# Refining a minibinder against a Parcubacteria kinase-domain protein

The target is a phosphoribulokinase/uridine kinase domain-containing protein from the Parcubacteria group, and the sequence used may be a single domain of it.

Target sequence: MKVLESITKWKSDGVRVIGIEGYSGSGKTTLAHSVARQMDGVKVFSVDDFTPAVELEKFVVLEDPVAILDQYVENQGVAELLQQAELASAAAPIIIEGPFLLYEKSLVHMIEKLVYVDADFAVADVRRFGREGLFEPTEESRKFSDYFKKAYAFYLENYRVKEMADLVVGMDSFNKDGQ

The site draws on two stretches of the target, L102 to L114 and N158 to D166. It mixes nonpolar and aromatic side chains (Y103, V108, L114, Y159, M164) with charged ones (K105, R160, E163, D166). The binder is a 70-residue minibinder that faces the site with helix 2, helix 3 and the loop between them.

Starting binder: MKKVSEEQLEELFEEVYKIAKEKGGLSLREQYLLFLKELDKKYGFELDKETYDIVFKAFWKFYEKKKKKR

A model of the two together, with the target as the first chain:
């Protein structure tokens, strides 16, 4: 697995903090845990675990991708994540996974190597809805997905995410684990 | 928070670019991280979100300018 080989090398080179960036449903979370399972002592911090529930009514009325992105990232608990990640990284290398890692300056400074999981957004949306038990999404869930997709597309373009990544992987790279 | 002119940012970029070449080629991400580190050291300020976006766009403007000189 090319991503495991790269992360293993970075660990041996002394890298302490690795970011795994990707669109929701891209498989970034699965990849992060697959790597951690195969590497002793590596802990995963998911940005979503620090993010409060989104109030859809406030979120779906925004039309500007910048405003949508700002509101989503403003709700993330980056300060708490940073505190826990700093403590953990002193003991062993860590992975931080989640969307928008390059948007928040504090995460940019902490993350030494970045992996981008490149996925077709439509395919990723199907995976996300399946994971949530929503074969046919509600109107509100669909609206949220549309707004999130707009914000993520803007983020990718304006923060040059693929160009800033140290490794770009496709969704098929991590499915080898029979998953 | 202090203001930094585009001219000051370009001067800093040129310093970082020179360091990157002397070290046998830093990756694009390594160059950007060094640029941020030297910016903090030289001008002693915390980047708020607006300033961070300005600095990021300036870095790419200067980087693209260098790529066009062949």
């Amino acid at each position: 697995m090319k991503v495991l080989e790269s992360i293993t090398k970075w660990k041996s080179d002394g890298v302490r903090v690795i970011g795994i960036e990707g669109y929701s449903g891209s498989g970034k979370t699965t990849l992060a845990h697959s790597v951690a399972r195969q590497m002793d002592g590596v802990k995963v911090f998911s940005v979503d675990d620090f993010t409060p529930a989104v109030e859809l009514e406030k979120f779906v009325v925004l039309e500007d991708p910048v405003a949508i992105l700002d509101q989503y990232v403003e709700n993330q608990g980056v300060a708490e994540l940073l505190q826990q990640a700093e403590l953990a990284s002193a003991a062993a290398p860590i992975i931080i996974e989640g969307p928008f890692l390059l948007y928040e300056k504090s995460l940019v400074h902490m993350i030494e190597k970045l992996v981008y999981v490149d996925a077709d957004f439509a395919v990723a949306d199907v995976r996300r809805f399946g994971r949530e038990g929503l074969f046919e999404p509600t109107e509100e869930s669909r609206k949220f997905s549309d707004y999130f997709k707009k914000a993520y597309a803007f983020y990718l373009e304006n923060y040059r995410v693929k160009e800033m990544a140290d490794l770009v992987v496709g969704m098929d790279s991590f499915n080898k684990d029979g998953q | 928070m202090k203001k930094v002119s585009e001219e000051q940012l370009e001067e800093l970029f040129e310093e970082v670019y020179k360091i990157a070449k002397e070290k046998g080629g830093l990756s694009l991400r390594e160059q950007y991280l060094l640029f941020l580190k030297e910016l903090d050291k030289k001008y002693g300020f915390e980047l708020d979100k607006e300033t961070y976006d300005i600095v990021f766009k300036a870095f790419w403007k200067f980087y693209e300018k260098k790529k066009k000189k062949r």

All structures and binding effects here are computed, and none of these binders has been made or tested. Each step edits the baseline, meaning the best design so far.

## Helix 3 and the surface from Y103 to R160

Step 1 is W60R. The binder's W60, on helix 3, rests against target R160 and E163. The substitution is predicted to reduce affinity, and the baseline stands. The variant cannot be placed reliably on the target, so its contacts are unknown. Trading a broad ring for a positive charge beside R160 may both cost packing and add repulsion.

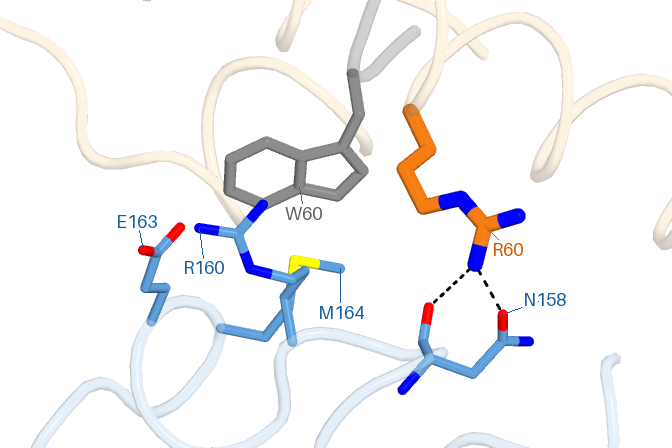
W60R near target R160, E163 and M164, with the old side chain in gray, the new one in orange and target residues in blue. Throughout, dashed lines are the polar contacts of just the one model drawn; the text goes by what most predictions agree on, which may be fewer bonds.

Step 2, W60L, replaces the same ring over target R160 and E163 with a smaller hydrophobic group. It is modelled as roughly neutral for binding and is not kept. L60 still touches R160, although binder F56 no longer does, and binder K49 loses its hydrogen bond to target Y159. Read with step 1, this suggests that nonpolar contact matters more here than the ring itself.

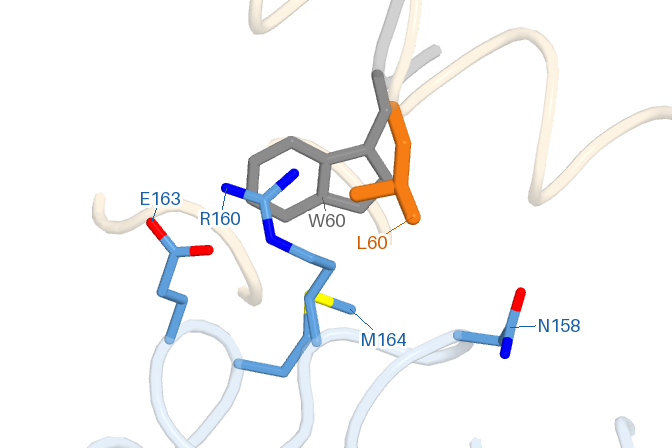
W60L near target R160, E163 and M164.

Step 3 is K49E. The binder's K49, early in helix 3, lies against target Y103 and hydrogen-bonds to Y159. Relative to the baseline, the replacement lowers predicted affinity and is dropped. No dependable bound structure emerges. Glutamate is shorter, oppositely charged and unable to donate lysine's hydrogen bond, any of which could matter.

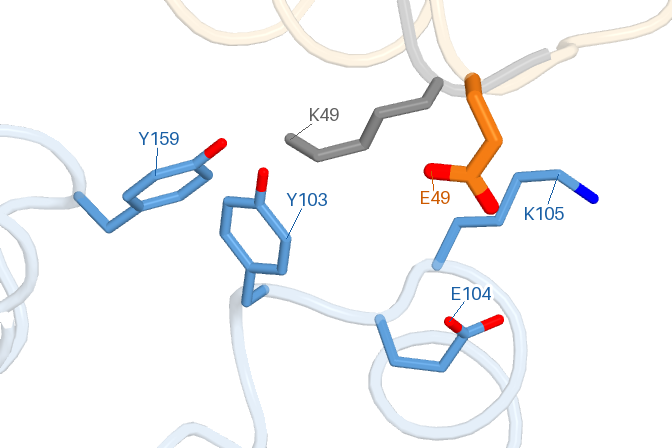
K49E near target Y103, E104 and Y159.

Step 4 is F56R, at a helix 3 residue that sits against target Y159, R160 and M164. In the model it makes the binder bind better, and it joins the baseline. R56 stays against Y159 and hydrogen-bonds to it and to the target's N158 backbone. Binder R29 gains hydrogen bonds to the backbone of target E112 and M164, while W60 loses target E163. Arginine probably suits this spot because its stem preserves some packing while its tip reaches polar groups that phenylalanine cannot bond with.

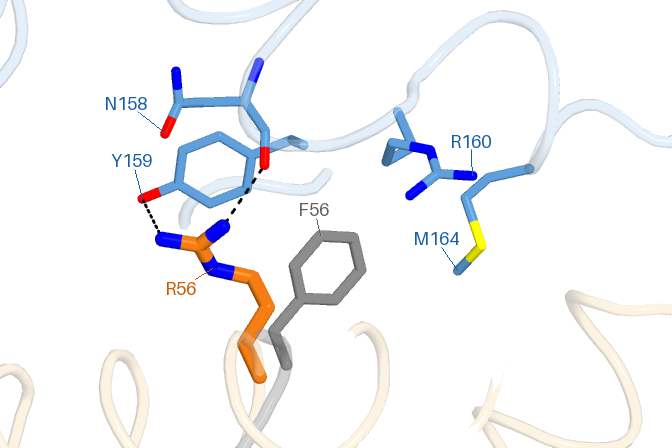
F56R near target N158, Y159, R160 and M164.

Step 5 is Y52E. The binder's Y52, on helix 3, hydrogen-bonds to the backbone of target L102 and leans on K105. The replacement is a predicted loss for binding, so tyrosine stays. E52 only grazes target Y159, and helix 2 loses its hydrogen bond from R29 to target M164 and its contact from L33 to target V108. Glutamate forms no salt bridge with K105 here, and it seems to lack both the reach and the donor hydroxyl this position uses.

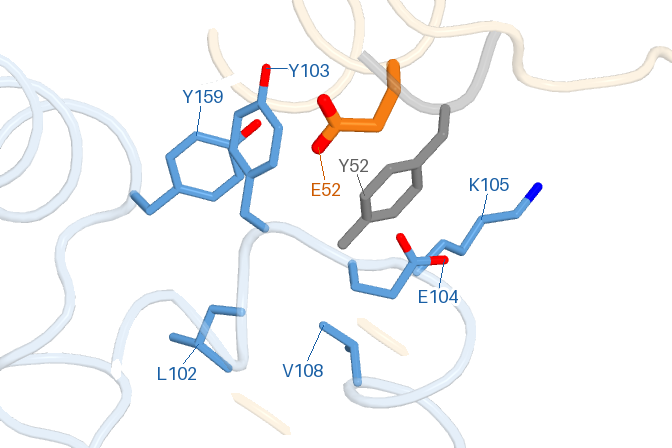
Y52E near target L102, K105 and Y159.

Step 6, K49M, returns to the binder lysine that touches target Y103 and bonds to Y159. It is predicted to be detrimental to binding and is set aside. M49 keeps the Y103 contact but not the hydrogen bond. Both replacements at 49 point to a role for lysine's charged amine, though step 2 loses that bond at no clear cost, so the bond alone may not be the explanation.

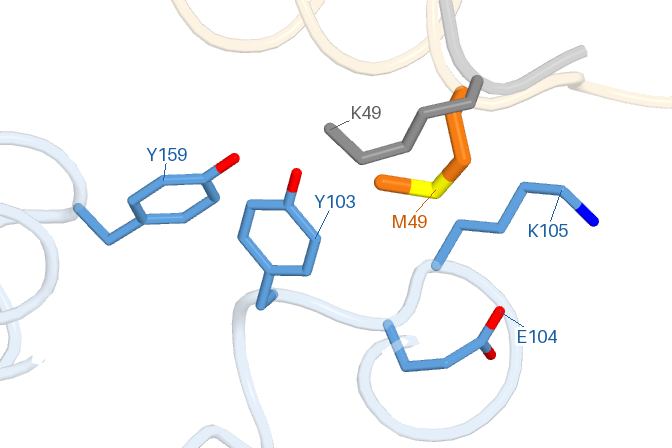
K49M near target Y103, E104 and Y159.

## Helix 2 and the patch around V108 and M164

Step 7 is L28W. The binder's L28, at the start of helix 2, touches target E163. The substitution sharply reduces predicted affinity and is discarded. The modelled complex is too uncertain to show contacts. One possibility is that tryptophan is too bulky to let the helix settle against the target.

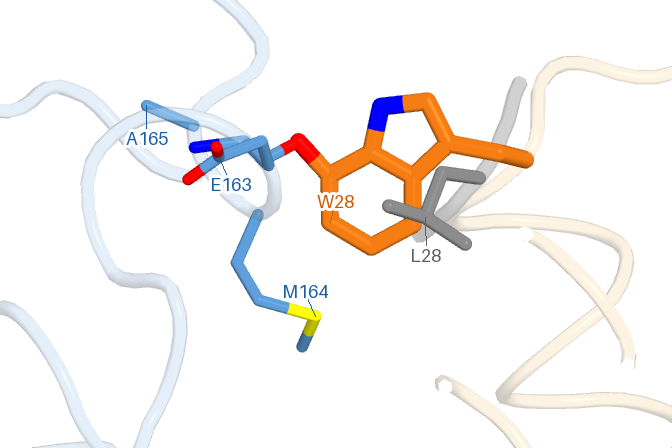
L28W near target E163, M164 and A165.

Step 8 is L33F, at a helix 2 leucine that rests on target V108. It is computed to be unfavorable for binding, and leucine remains. F33 still touches V108, but binder R29 loses its hydrogen bond to the target's M164 backbone. The rigid ring finds no new partner and may nudge the helix out of position.

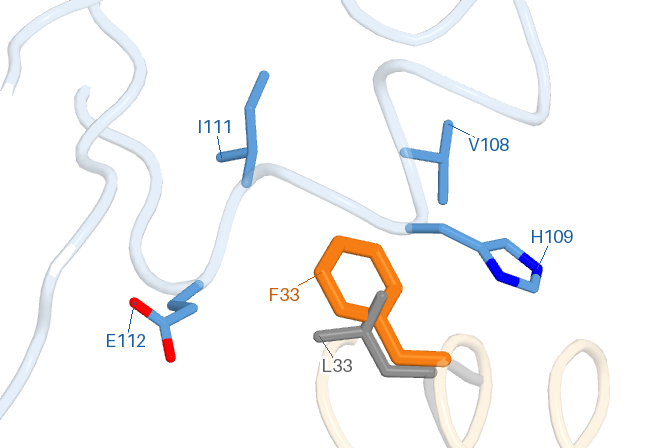
L33F near target V108, H109 and I111.

Step 9 is R29N+Y32R, both on helix 2. The binder's R29 hydrogen-bonds to the backbone of target I111, E112 and M164, lies against K113, L114 and M164, and forms a salt bridge with D166. Binder Y32 covers target V108 and M164. The pair keeps predicted affinity near baseline and is not carried forward.

N29 bonds to the E112 backbone and D166, R32 bonds to the backbone of V108 and I111, and both touch M164. Binder S27 also bonds to D166, L33 shifts from target V108 to H109 and E112, and L47 leaves target K105. R32 may take over part of the old arginine's role, but the two effects cannot be separated.

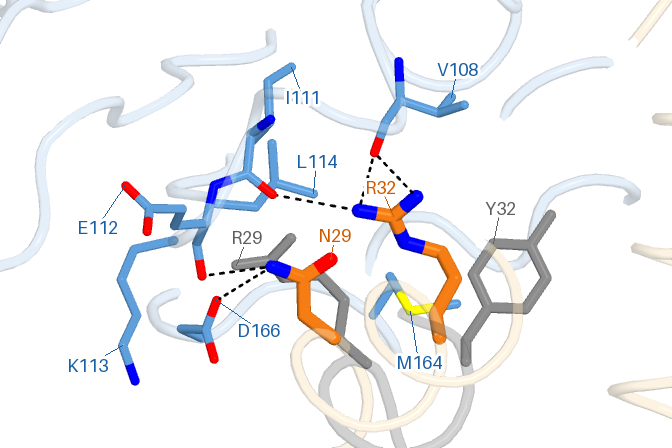
R29N+Y32R near target V108, I111, E112, M164 and D166.

## The connecting loop and K105

Step 10 is E46D+L47D, in the binder's loop. E46 has no lasting contact with the target, while L47 lies against target K105. The pair is a predicted gain for binding, and both replacements enter the baseline.

D47 keeps the packing and adds a salt bridge to K105, which D46 only brushes. Binder F45 now touches K105 and hydrogen-bonds to it through its own backbone. Binder Y52 gains contact with target Y103, while R29 loses its bond to target M164. Charge pairing with the lysine is a plausible reason, but neither replacement is tried alone, so the credit belongs to the pair.

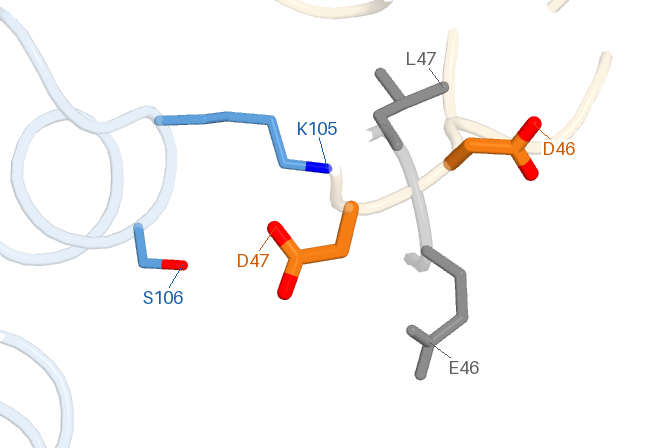
E46D+L47D near target K105 and S106.

## Helix 3 at N158 and Y159

Step 11 is R56H. The binder's R56 bonds to the target's N158 backbone and to Y159, and also packs against that tyrosine. The variant is expected to bind worse, so arginine stays. H56 keeps the backbone bond and the packing but loses the bond to Y159. New contacts from binder K49 to the target's Y103 backbone and from Y52 to Y159 do not make up the difference. Histidine, shorter and mostly uncharged, probably serves this polar spot less well.

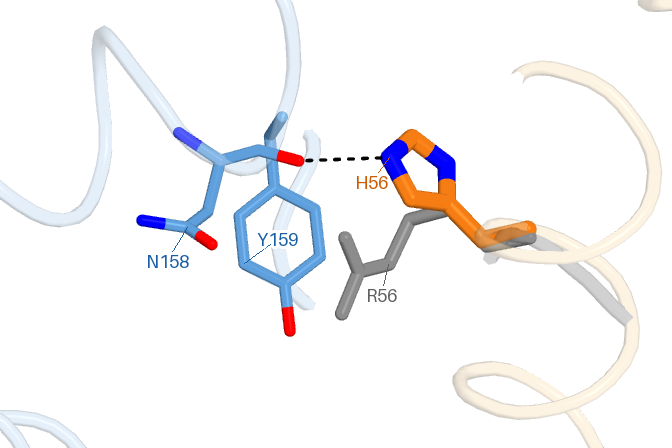
R56H near target N158 and Y159.

Step 12 is D53W+R56K. On helix 3, D53 makes only glancing contact with target Y159, while R56 bonds to N158 and Y159. The pair is predicted to be strongly detrimental and is dropped. W53 lies against target F154 and Y159, and K56 against Y159, but the hydrogen bonds from position 56 disappear, as does the one from binder K49 to Y159. Added aromatic packing apparently does not repay the lost polar network, though either replacement could be chiefly responsible.

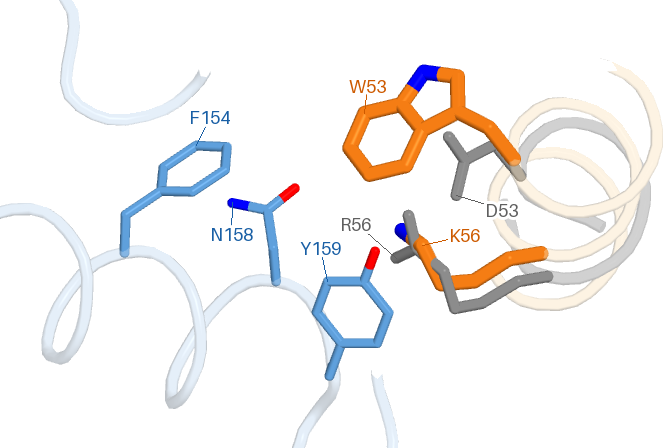
D53W+R56K near target F154, N158 and Y159.

## Helix 2 at V108 and K113

Step 13 is E30I+L33M. The binder's E30 skims target K113, and L33 rests on target V108. Together the replacements greatly reduce predicted affinity, and neither is kept. I30 makes no persistent contact, and M33 only brushes V108, H109 and I111. Other helix 2 residues gain some packing, but on helix 3, Y52 loses target Y103 and R56 loses its bond to target Y159. Looser packing at 33 or the loss of an acid near K113 could each contribute.

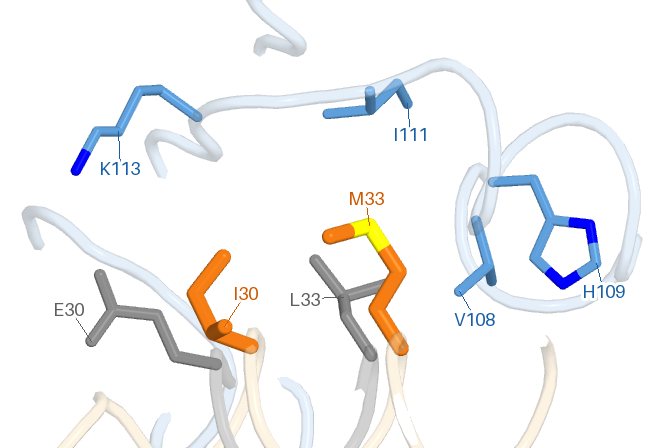
E30I+L33M near target V108, H109, I111 and K113.

## The C-terminal part of helix 3

Step 14 is K65E, a charge reversal at a binder residue with no stable target contact. It is modelled as about neutral and is not adopted. E65 also stays clear of the target, which probably explains the result. Elsewhere, binder D40 gains a salt bridge to target K105 and binder L36 loses contact with target H109.

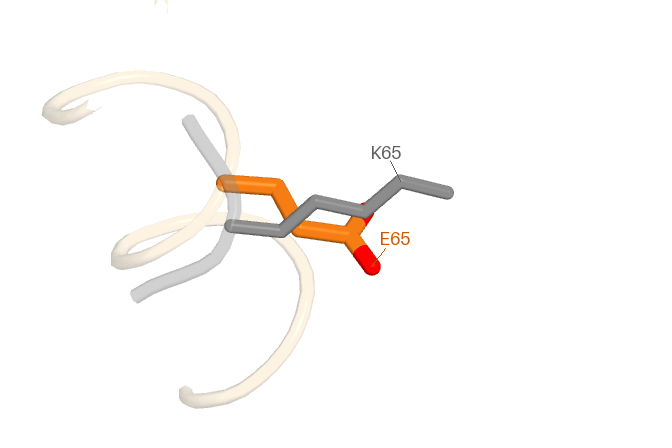
K65E, with no target residue close enough to be drawn.

Step 15 is K69E, at another binder lysine without a regular partner on the target. Predicted affinity stays near baseline, so the baseline is unchanged. E69 finds no partner either, and other contacts hold. The position is likely too remote for its charge to matter much.

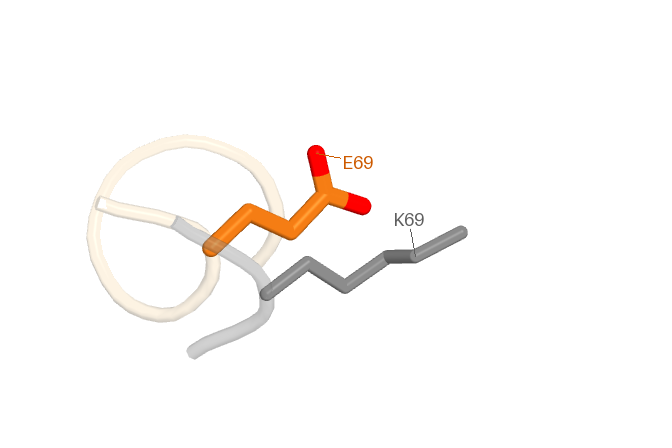
K69E, with no target residue near enough to show.

## Helix 2 and the backbone around I111

Step 16 is R29T. In this baseline, binder R29 bonds to the backbone of target I111, lies against I111, L114 and M164, and pairs with D166. The variant is predicted to bind far worse and is discarded. T29 reaches only M164, touching it and bonding to its backbone. Binder S27 picks up D166 and Y32 picks up target V108, but threonine seems too short to fill the space arginine leaves. The short asparagine in step 9 may be tolerated because R32 accompanies it.

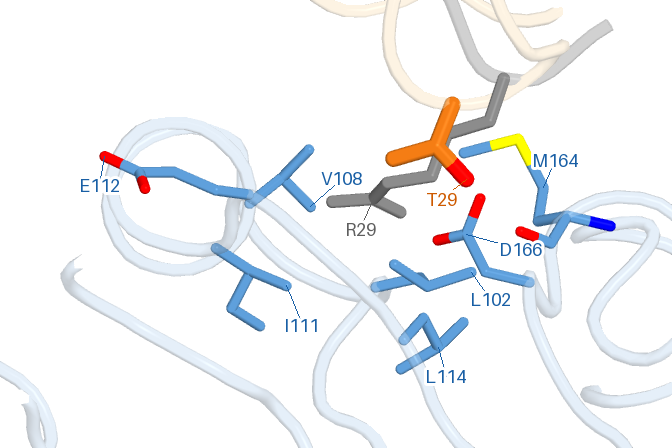
R29T near target I111, L114, M164 and D166.

Step 17 is R29Y, replacing the same arginine and its contacts with target I111, L114, M164 and D166. It is a computed gain for binding and becomes the baseline. Y29 hydrogen-bonds to the backbone of target V108 and I111, and nestles among those residues, E112, K113, L114 and M164.

The salt bridge is gone, but binder S27 bonds to D166, and binder L28 and Y32 gain contact with M164 and V108, respectively. Binder L36 loses target H109, and F45 and R56 lose their hydrogen bonds to target K105 and Y159. The S27 bond also appears with threonine, so the likelier cause is a large side chain that fills the space and reaches the target backbone.

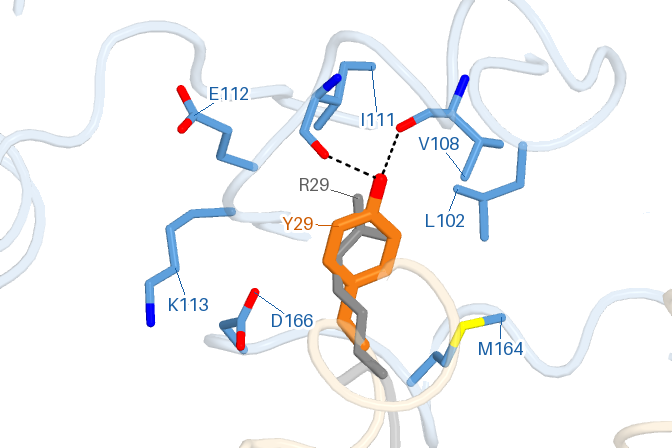
R29Y near target V108, I111, E112, K113 and M164.

## The N-terminal part of helix 3

Step 18 is E50K, at a binder residue that makes no sustained contact with the target. It is predicted to be about neutral for binding and is not kept. K50 likewise stays off the target, consistent with that result. Hydrogen bonds appear from the binder's F45 backbone to target K105 and from binder K49 to the target's Y103 backbone, without a clear benefit.

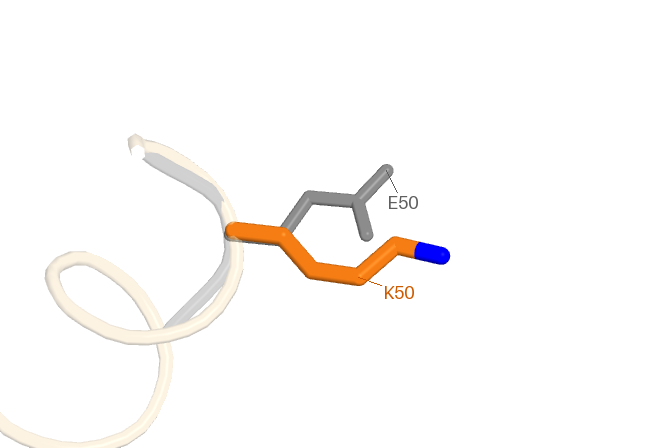
E50K, with no target residue close enough to appear.

## The whole interface

The best design is the one from step 17, carrying R29Y+E46D+L47D+F56R. It is predicted to bind far better than the starting binder, and its interface is modelled with confidence.

Final binder: MKKVSEEQLEELFEEVYKIAKEKGGLSLYEQYLLFLKELDKKYGFDDDKETYDIVRKAFWKFYEKKKKKR

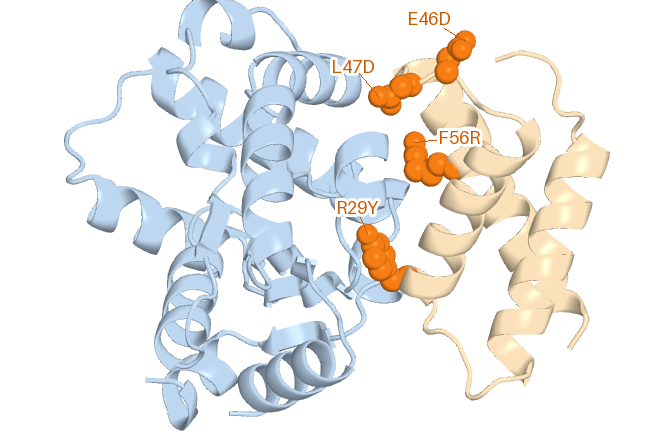
The final complex, with the target in pale blue, the binder in pale orange and side chains that differ from the start as orange spheres.

On helix 2, the predictions favor a large side chain with a hydrogen-bonding tip at binder position 29. Tyrosine does best of those tried, reaching the backbone of target V108 and I111 without needing a salt bridge to D166. Around it, binder L28, Y32 and L33 cover the patch formed by target V108 and M164. In the loop, the predictions favor aspartates at 46 and 47 as a pair, with D47 against target K105, although its salt bridge is not evident in the final model.

On helix 3, they favor side chains that both pack and donate hydrogen bonds: K49 at target Y103 and Y159, Y52 at the L102 backbone and K105, and R56 at the N158 backbone and Y159. Binder position 60 suits a nonpolar group, tryptophan or leucine, against target R160. Charge reversals at binder positions 50, 65 and 69 make little predicted difference.

The predictions argue against bulky aromatics at 28 or 33, threonine at 29, glutamate or methionine at 49, glutamate at 52, histidine at 56 and arginine at 60, as well as the pairs D53W+R56K and E30I+L33M. Overall, they favor a binder whose side chains lie along the target's nonpolar surface and end in a donor within reach of its backbone or Y159.